A patch of helical surface that mixes hydrophobic and aromatic side chains with charges of both signs poses an awkward chemical problem: a binder has to cover the greasy parts without stranding the polar groups beside them. This site lay on an ABM domain-containing protein from bacteria, and the binder was a 63-residue minibinder. All structures and binding effects described here were predicted by computation, not measured at the bench.

Target sequence: MAFVVAATWKAKEGEEKRVEETIRIMTPLSRAEEGNLFYQAQVSPEDPRTFFLYEQYVDEAGYEAHKATSYFQENVFDYIIEYLEERSVKTYTTIDV

Starting binder: GMTLEEFERRLRAILDKYPVESEEALDEFIKLVPRAAKENPDEEYIAQVLKIFFRLYDAARAR

In silico complex, binder last:
């Protein structure tokens, strides 16, 4: 079983490219974390401001470690959240592990 | 590994060459930023790399 994180980020109007660039930069860094099993972001074909980040971790502690990194907290959330209109995070565990 | 001064210099070179939102700039960002992090995996160094990246991205975007 894996710990799943499903996050939705909706960019403020005109900030779509900024949000995409941030995601593209952060993806390889997130994938390199010991507790990360999968990290993929998507953009909605119907709304270019809506991004979906699908993440899997070995367990909840792996996700907590991801959130606790200095670079993630100080640069991603302190930076990008100012350019988001909405964000939500939901968590799950996998079925069929 | 790459110093923060060298990282900033290389990033400025990309931004001088390509529009910040271009595919060419994106291709260079995704090579440079992860490389800096891999060469020096220290958490504080990586945080500073990202801080520099976002600061220069904002400045280029505003031009």
């Amino acid at each position: 079983m894996a710990f799943v994180v499903a996050a939705t980020w909706k960019a403020k109007e005109g900030e779509e490219k900024r949000v995409e660039e941030t995601i593209r930069i952060m993806t390889p860094l997130s994938r390199a974390e010991e507790g990360n099993l999968f990290y993929q972001a998507q953009v909605s074909p119907e709304d270019p401001r809506t991004f979906f980040l699908y993440e899997q971790y070995v367990d909840e502690a792996g996700y907590e470690a991801h959130k606790a990194t200095s670079y993630f907290q100080e640069n991603v959330f302190d930076y990008i959240i100012e350019y988001l209109e909405e964000r939500s995070v939901k968590t799950y565990t996998t079925i069929d592990v | 590994g790459m110093t923060l001064e060298e990282f900033e210099r290389r990033l400025r070179a990309i931004l001088d060459k390509y529009p910040v939102e271009s595919e060419e700039a994106l291709d260079e960002f995704i090579k440079l930023v992860p490389r800096a992090a891999k060469e020096n995996p220290d958490e504080e160094y990586i945080a500073q790399v990202l801080k520099i990246f976002f600061r220069l991205y904002d400045a280029a975007r505003a031009r």

The starting binder lay against the target mainly through its second and third helices. Helix 2 ran along target E21, I25 and P28, while helix 3 reached from target S70 and Y71, past Y79, to R18 and E15.

The first round changed A to G at position 37, in helix 2, and the predicted outcome was a decline in binding. The alanine had only grazed target L29, yet without it the binder could not be placed reliably. So slight a contact hardly explains that; more likely, glycine's flexibility loosened the helix.

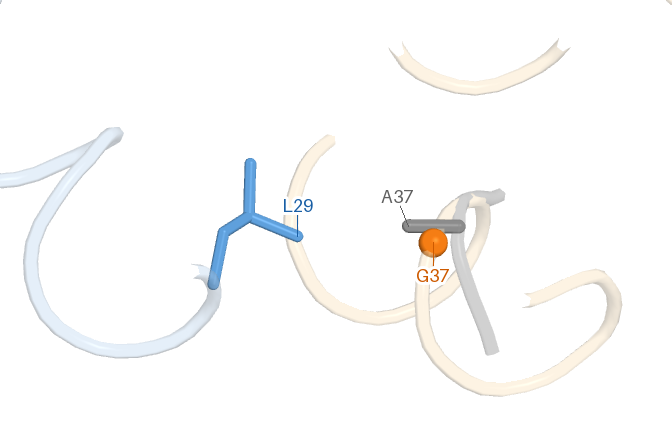
A to G at position 37 near target L29, with the old side chain in gray, the new residue in orange and the target in blue. Only one of the repeated predictions is pictured each time, with dashes for its possible hydrogen bonds; the description keeps to bonds found in a majority of the models.

Introducing E to N at position 43, A to I at position 47 and F to W at position 53 decreased the predicted affinity. These helix 3 residues had rested on target T69, S70 and I25, with binder E43 also hydrogen-bonding to the S70 backbone. No dependable complex emerged. Lost charge or added bulk could have been responsible, and the starting design remained the running best.

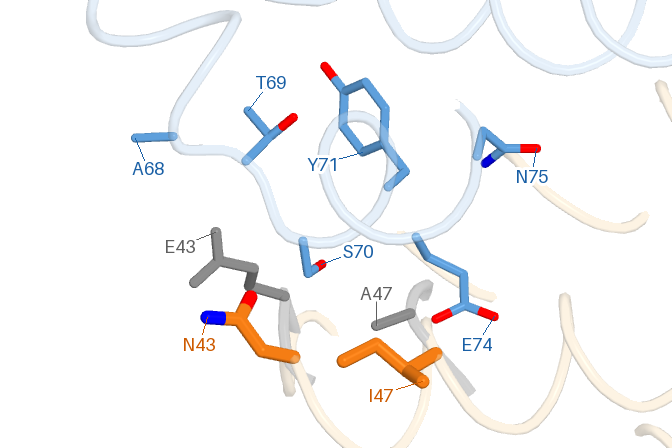
E to N at position 43 and A to I at position 47, near target T69, S70 and Y71.

The variant with L to M at position 26 was compared with the running best, and its computed binding was far better. From helix 2, leucine had touched target E21, whereas methionine also reached E20 and R24. Binder L50 picked up target E74 as well. Charged side chains have hydrocarbon stems, and the longer, more flexible methionine probably settled along them. The edit was kept.

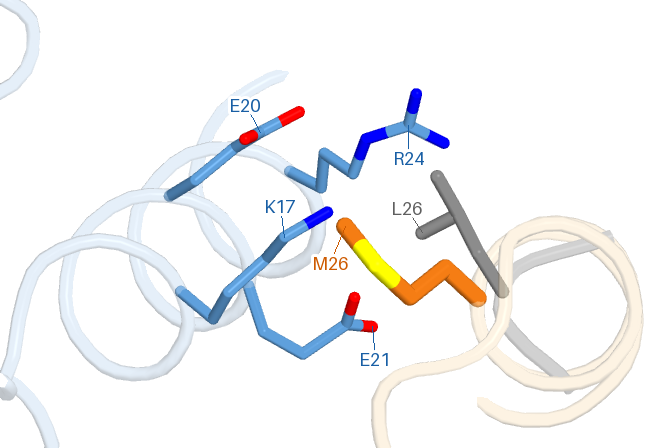
L to M at position 26, among target K17, E20, E21 and R24.

Under D to L at position 58, the modelled interface became far weaker. This helix 3 aspartate had formed a salt bridge with target R18 and had lain against Y79, hydrogen-bonding to it. Leucine has a similar shape but can make neither polar interaction, which may be why the variant found no convincing binding position.

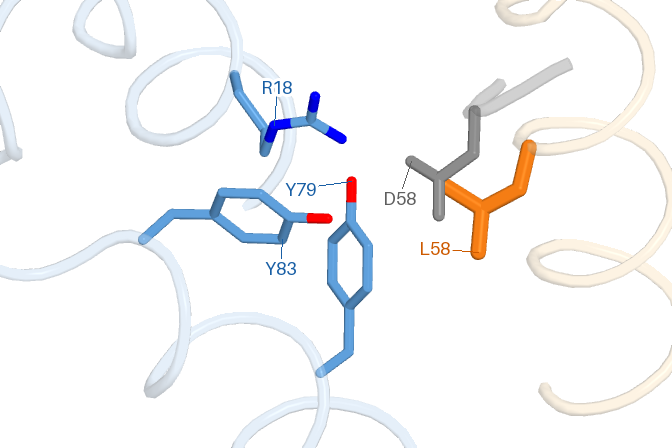
D to L at position 58, with target R18, Y79 and Y83.

Relative to the running best, I to V at position 30 was predicted to favor complex formation. Both side chains leaned on target R24 from helix 2, and the differences appeared in helix 3: binder A47 gained target Y71, binder F54 gained T22, and binder L50 exchanged E74 for N75. Trimming one carbon may have let the binder seat more comfortably. Valine was carried forward.

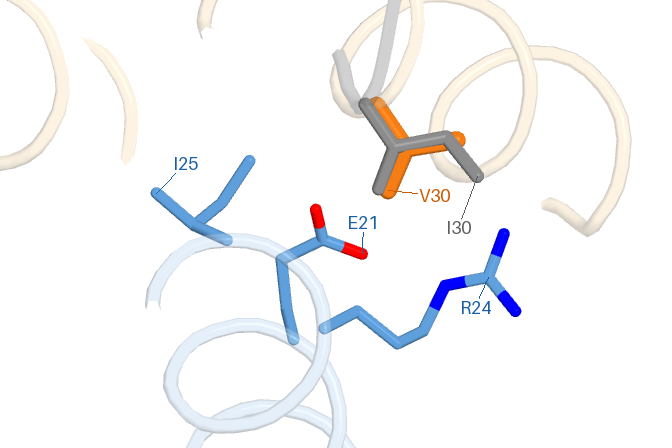
I to V at position 30, with target E21, R24 and I25.

The next round combined K to E at position 31, P to A at position 34 and E to D at position 43, and the predicted outcome was an improvement. Position 31 had no lasting target contact in either form, and alanine sat on target P28 as proline had. Aspartate preserved the contact with target T69 and the hydrogen bonds to the backbone and side chain of S70, and now nestled against that serine too. Binder V33 and I46 both gained target L29. A shorter acid or a more regular helix 2 could have drawn the surfaces together, but no edit was isolated. All three stayed.

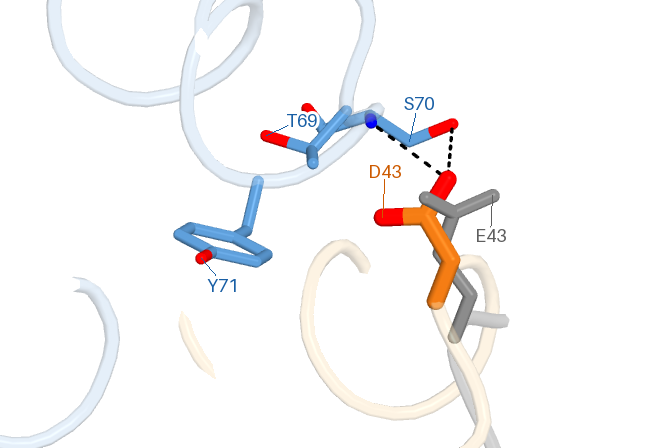
E to D at position 43, beside target T69, S70 and Y71.

Introducing D to S at position 27 and F to L at position 53 increased the predicted affinity. In helix 2, serine gave up the aspartate's salt bridge to target R24 and merely brushed it. In helix 3, leucine kept target I25 but let go of E21. Meanwhile, binder D43 gained a hydrogen bond to the backbone of target Y71. The local losses do not explain the gain, though a smaller residue at 53 may have eased the fit. The pair joined the running best.

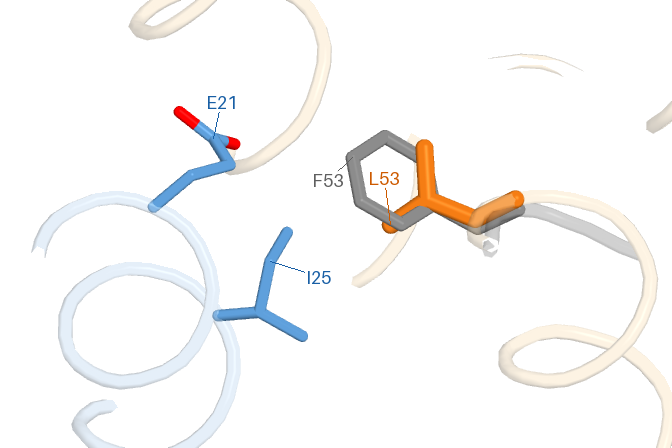
F to L at position 53, with target E21 and I25.

The variant with L to I at position 53 came next, and its computed binding was far worse. Isoleucine still met target I25, but hydrogen bonds to the target backbone vanished at both ends of helix 3, from binder D43 to Y71 and from binder R61 to G14. Branching next to the backbone perhaps disturbed how the whole helix lay.

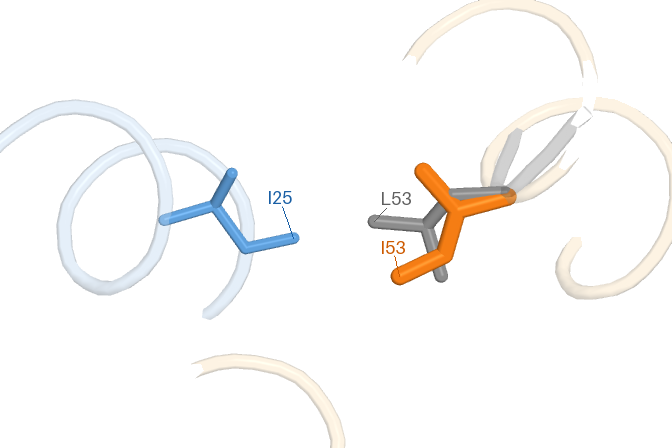
L to I at position 53, against target I25.

Under D to Y at position 58, the interface was predicted to become much weaker. Tyrosine lost the salt bridge to target R18 and the hydrogen bond to Y79, which it scarcely reached. Farther away, binder E21, M26 and F29 lost target K17, E20 and E21, respectively. A hydroxyl on a large ring was apparently no substitute for a compact carboxylate.

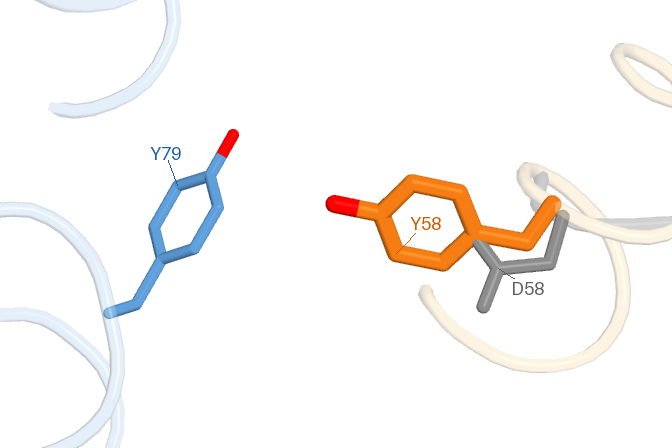
D to Y at position 58 near target Y79, with the old binder laid onto the new pose.

Relative to the running best, M to Y at position 26, E to D at position 44 and L to I at position 53 together strongly disfavored the modelled complex. Tyrosine lay on target R24 and hydrogen-bonded to its backbone, but abandoned target E20 and E21. The shorter acid at 44 lost its hydrogen bond to target S70, while isoleucine stayed on I25. The binder shifted, its F29 moving to target I25 and its V30 to P28. Since the isoleucine had been very costly alone, the other edits could not be judged.

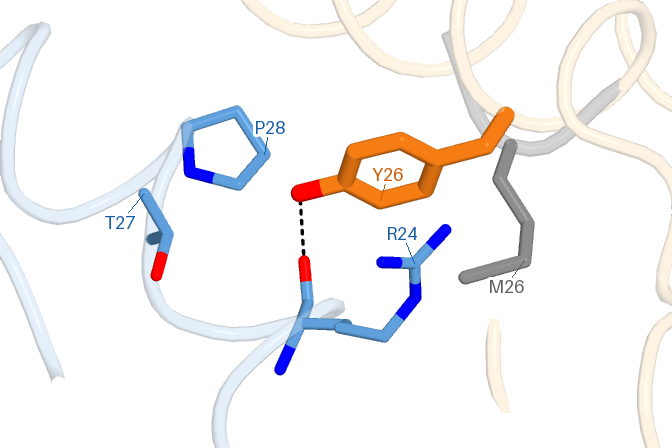
M to Y at position 26 near target R24, T27 and P28, with the old binder laid onto the new pose.

Another round paired E to P at position 44 with F to W at position 54, and the predicted outcome was a steep decline. Binder E44 had hydrogen-bonded to target S70, and binder F54 had fitted against E74, N75 and Y79. The variant had no well-defined placement. Proline may have distorted helix 3, or the indole may have been too large.

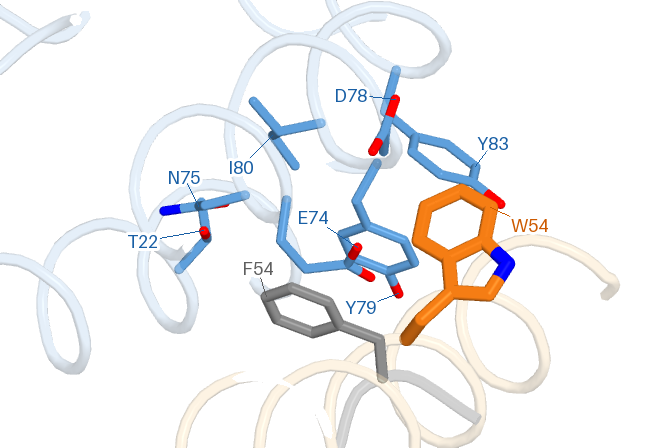
F to W at position 54, laid onto the earlier design's pose, near target T22, E74, N75 and Y79.

Introducing M to E at position 26, V to W at position 33 and I to M at position 46 sharply decreased the expected affinity. Binder M26 had lain along target E20, E21 and R24, binder V33 on I25 and L29, and binder I46 on L29 and Y71. No trustworthy arrangement remained to inspect. An acid beside the target's glutamates and a bulky ring in a valine's space were both plausible causes.

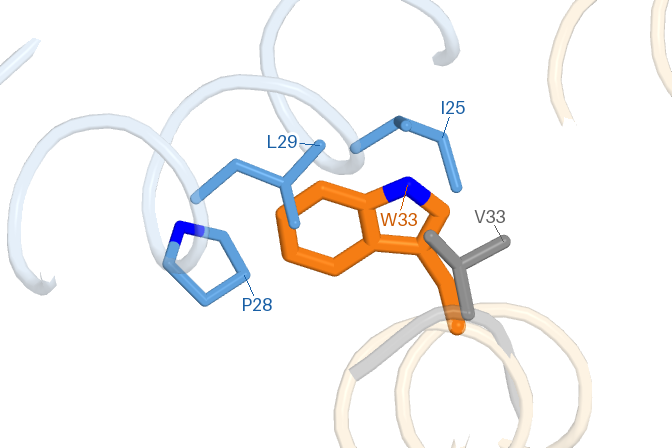
V to W at position 33, laid onto the earlier design's pose, with target I25, P28 and L29.

The variant with F to S at position 54 was set against the running best, and its computed binding was much worse. Serine retained target Y79 but lost E74 and N75. Binder D43 and E44 also lost their hydrogen bonds to target Y71 and S70, respectively, and binder D58 no longer lay against Y79. The phenyl ring seemed to support the seating of helix 3 well beyond its own contacts.

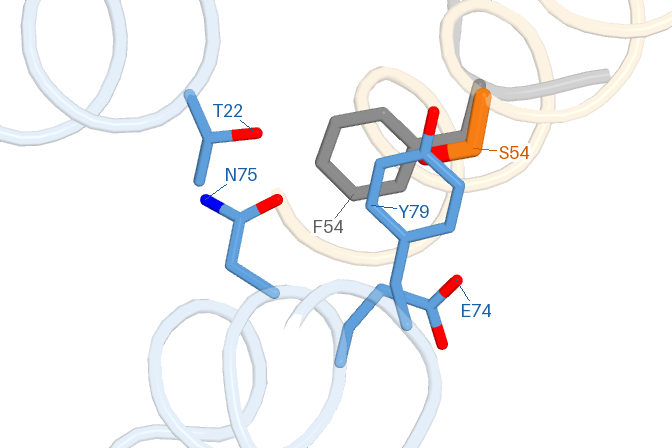
F to S at position 54, with target T22, E74, N75 and Y79.

Under D to I at position 58, the modelled interface became far weaker. Isoleucine lost the link to target R18 and only skimmed Y79, and binder E21, M26 and F29 shed the same contacts as they had with tyrosine here. The shared pattern pointed to the missing carboxylate more than to the shape of its replacement.

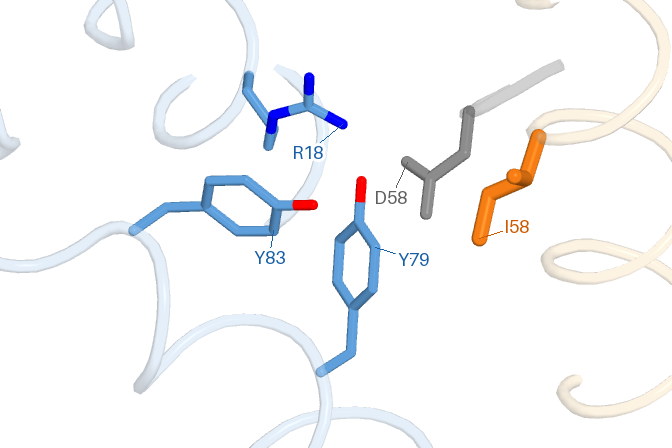
D to I at position 58, with target R18, Y79 and Y83.

Relative to the running best, E to I at position 44, D to P at position 58 and R to L at position 61 were predicted to disfavor complex formation heavily. The edits removed the groups that had bonded to target S70, R18 and Y79, along with the arginine that had paired with E15 and hydrogen-bonded to the G14 backbone. The binder could not be positioned with any certainty. Any relief from taking that arginine away from target R18 was apparently outweighed, and proline may also have kinked helix 3.

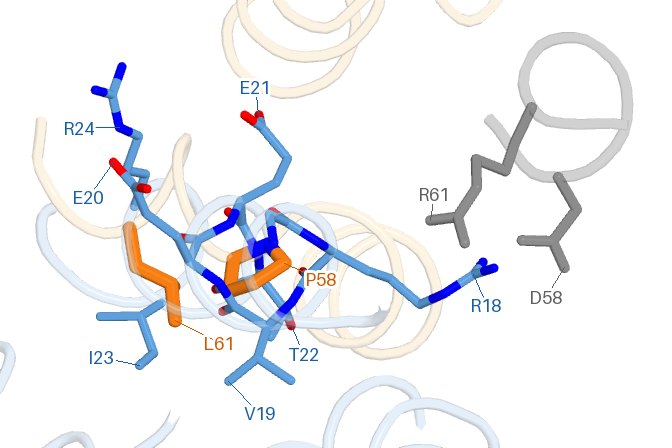
R to L at position 61 and D to P at position 58, laid onto the earlier design's pose, with target K17 through R24.

A change of S to R at position 27 was made in helix 2, and the predicted outcome was a decline. Both residues made only glancing contact with target R24, so the contacts did not explain it, although repulsion between the arginines was a reasonable guess. Serine stayed.

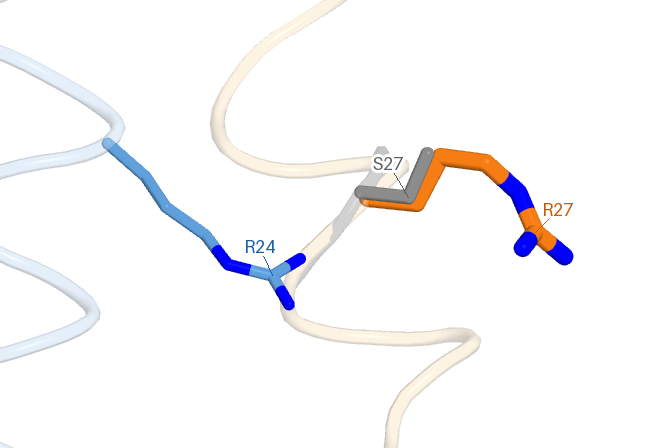
S to R at position 27, beside target R24.

The best design overall came from the seventh round and carried M26, S27, V30, E31, A34, D43 and L53 as its changes. It was predicted to bind far better than the start, with a confidently modelled interface.

Final binder: GMTLEEFERRLRAILDKYPVESEEAMSEFVELVARAAKENPDDEYIAQVLKILFRLYDAARAR

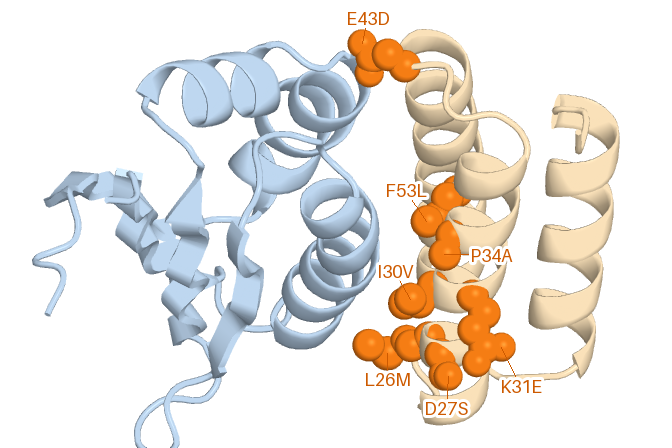
The whole final complex, with the target in pale blue, the binder in pale orange and the side chains that differ from the start as orange spheres.

For this target, the predictions favored a closely fitted hydrophobic middle with polar anchors at either end. In the middle, binder V33, I46, L50 and L53 covered target I25, L29 and Y71, while a phenylalanine at 54 lay against E74, N75 and Y79. At one end, an aspartate at 58 engaged target R18 and Y79, with binder R61 reaching G14 and E15. At the other, acids at 43 and 44 hydrogen-bonded around target S70, though neither they nor R61 were tested alone. Along helix 2, the preference was for a flexible methionine at 26 and a compact valine at 30 against the target's charged side chains.

The predictions argued against replacing the acid at 58 with a hydrophobic or aromatic residue, and against isoleucine at 53, serine at 54, glycine at 37 and arginine at 27. New tryptophans and prolines appeared only in combinations that lost, so the case against them was less direct.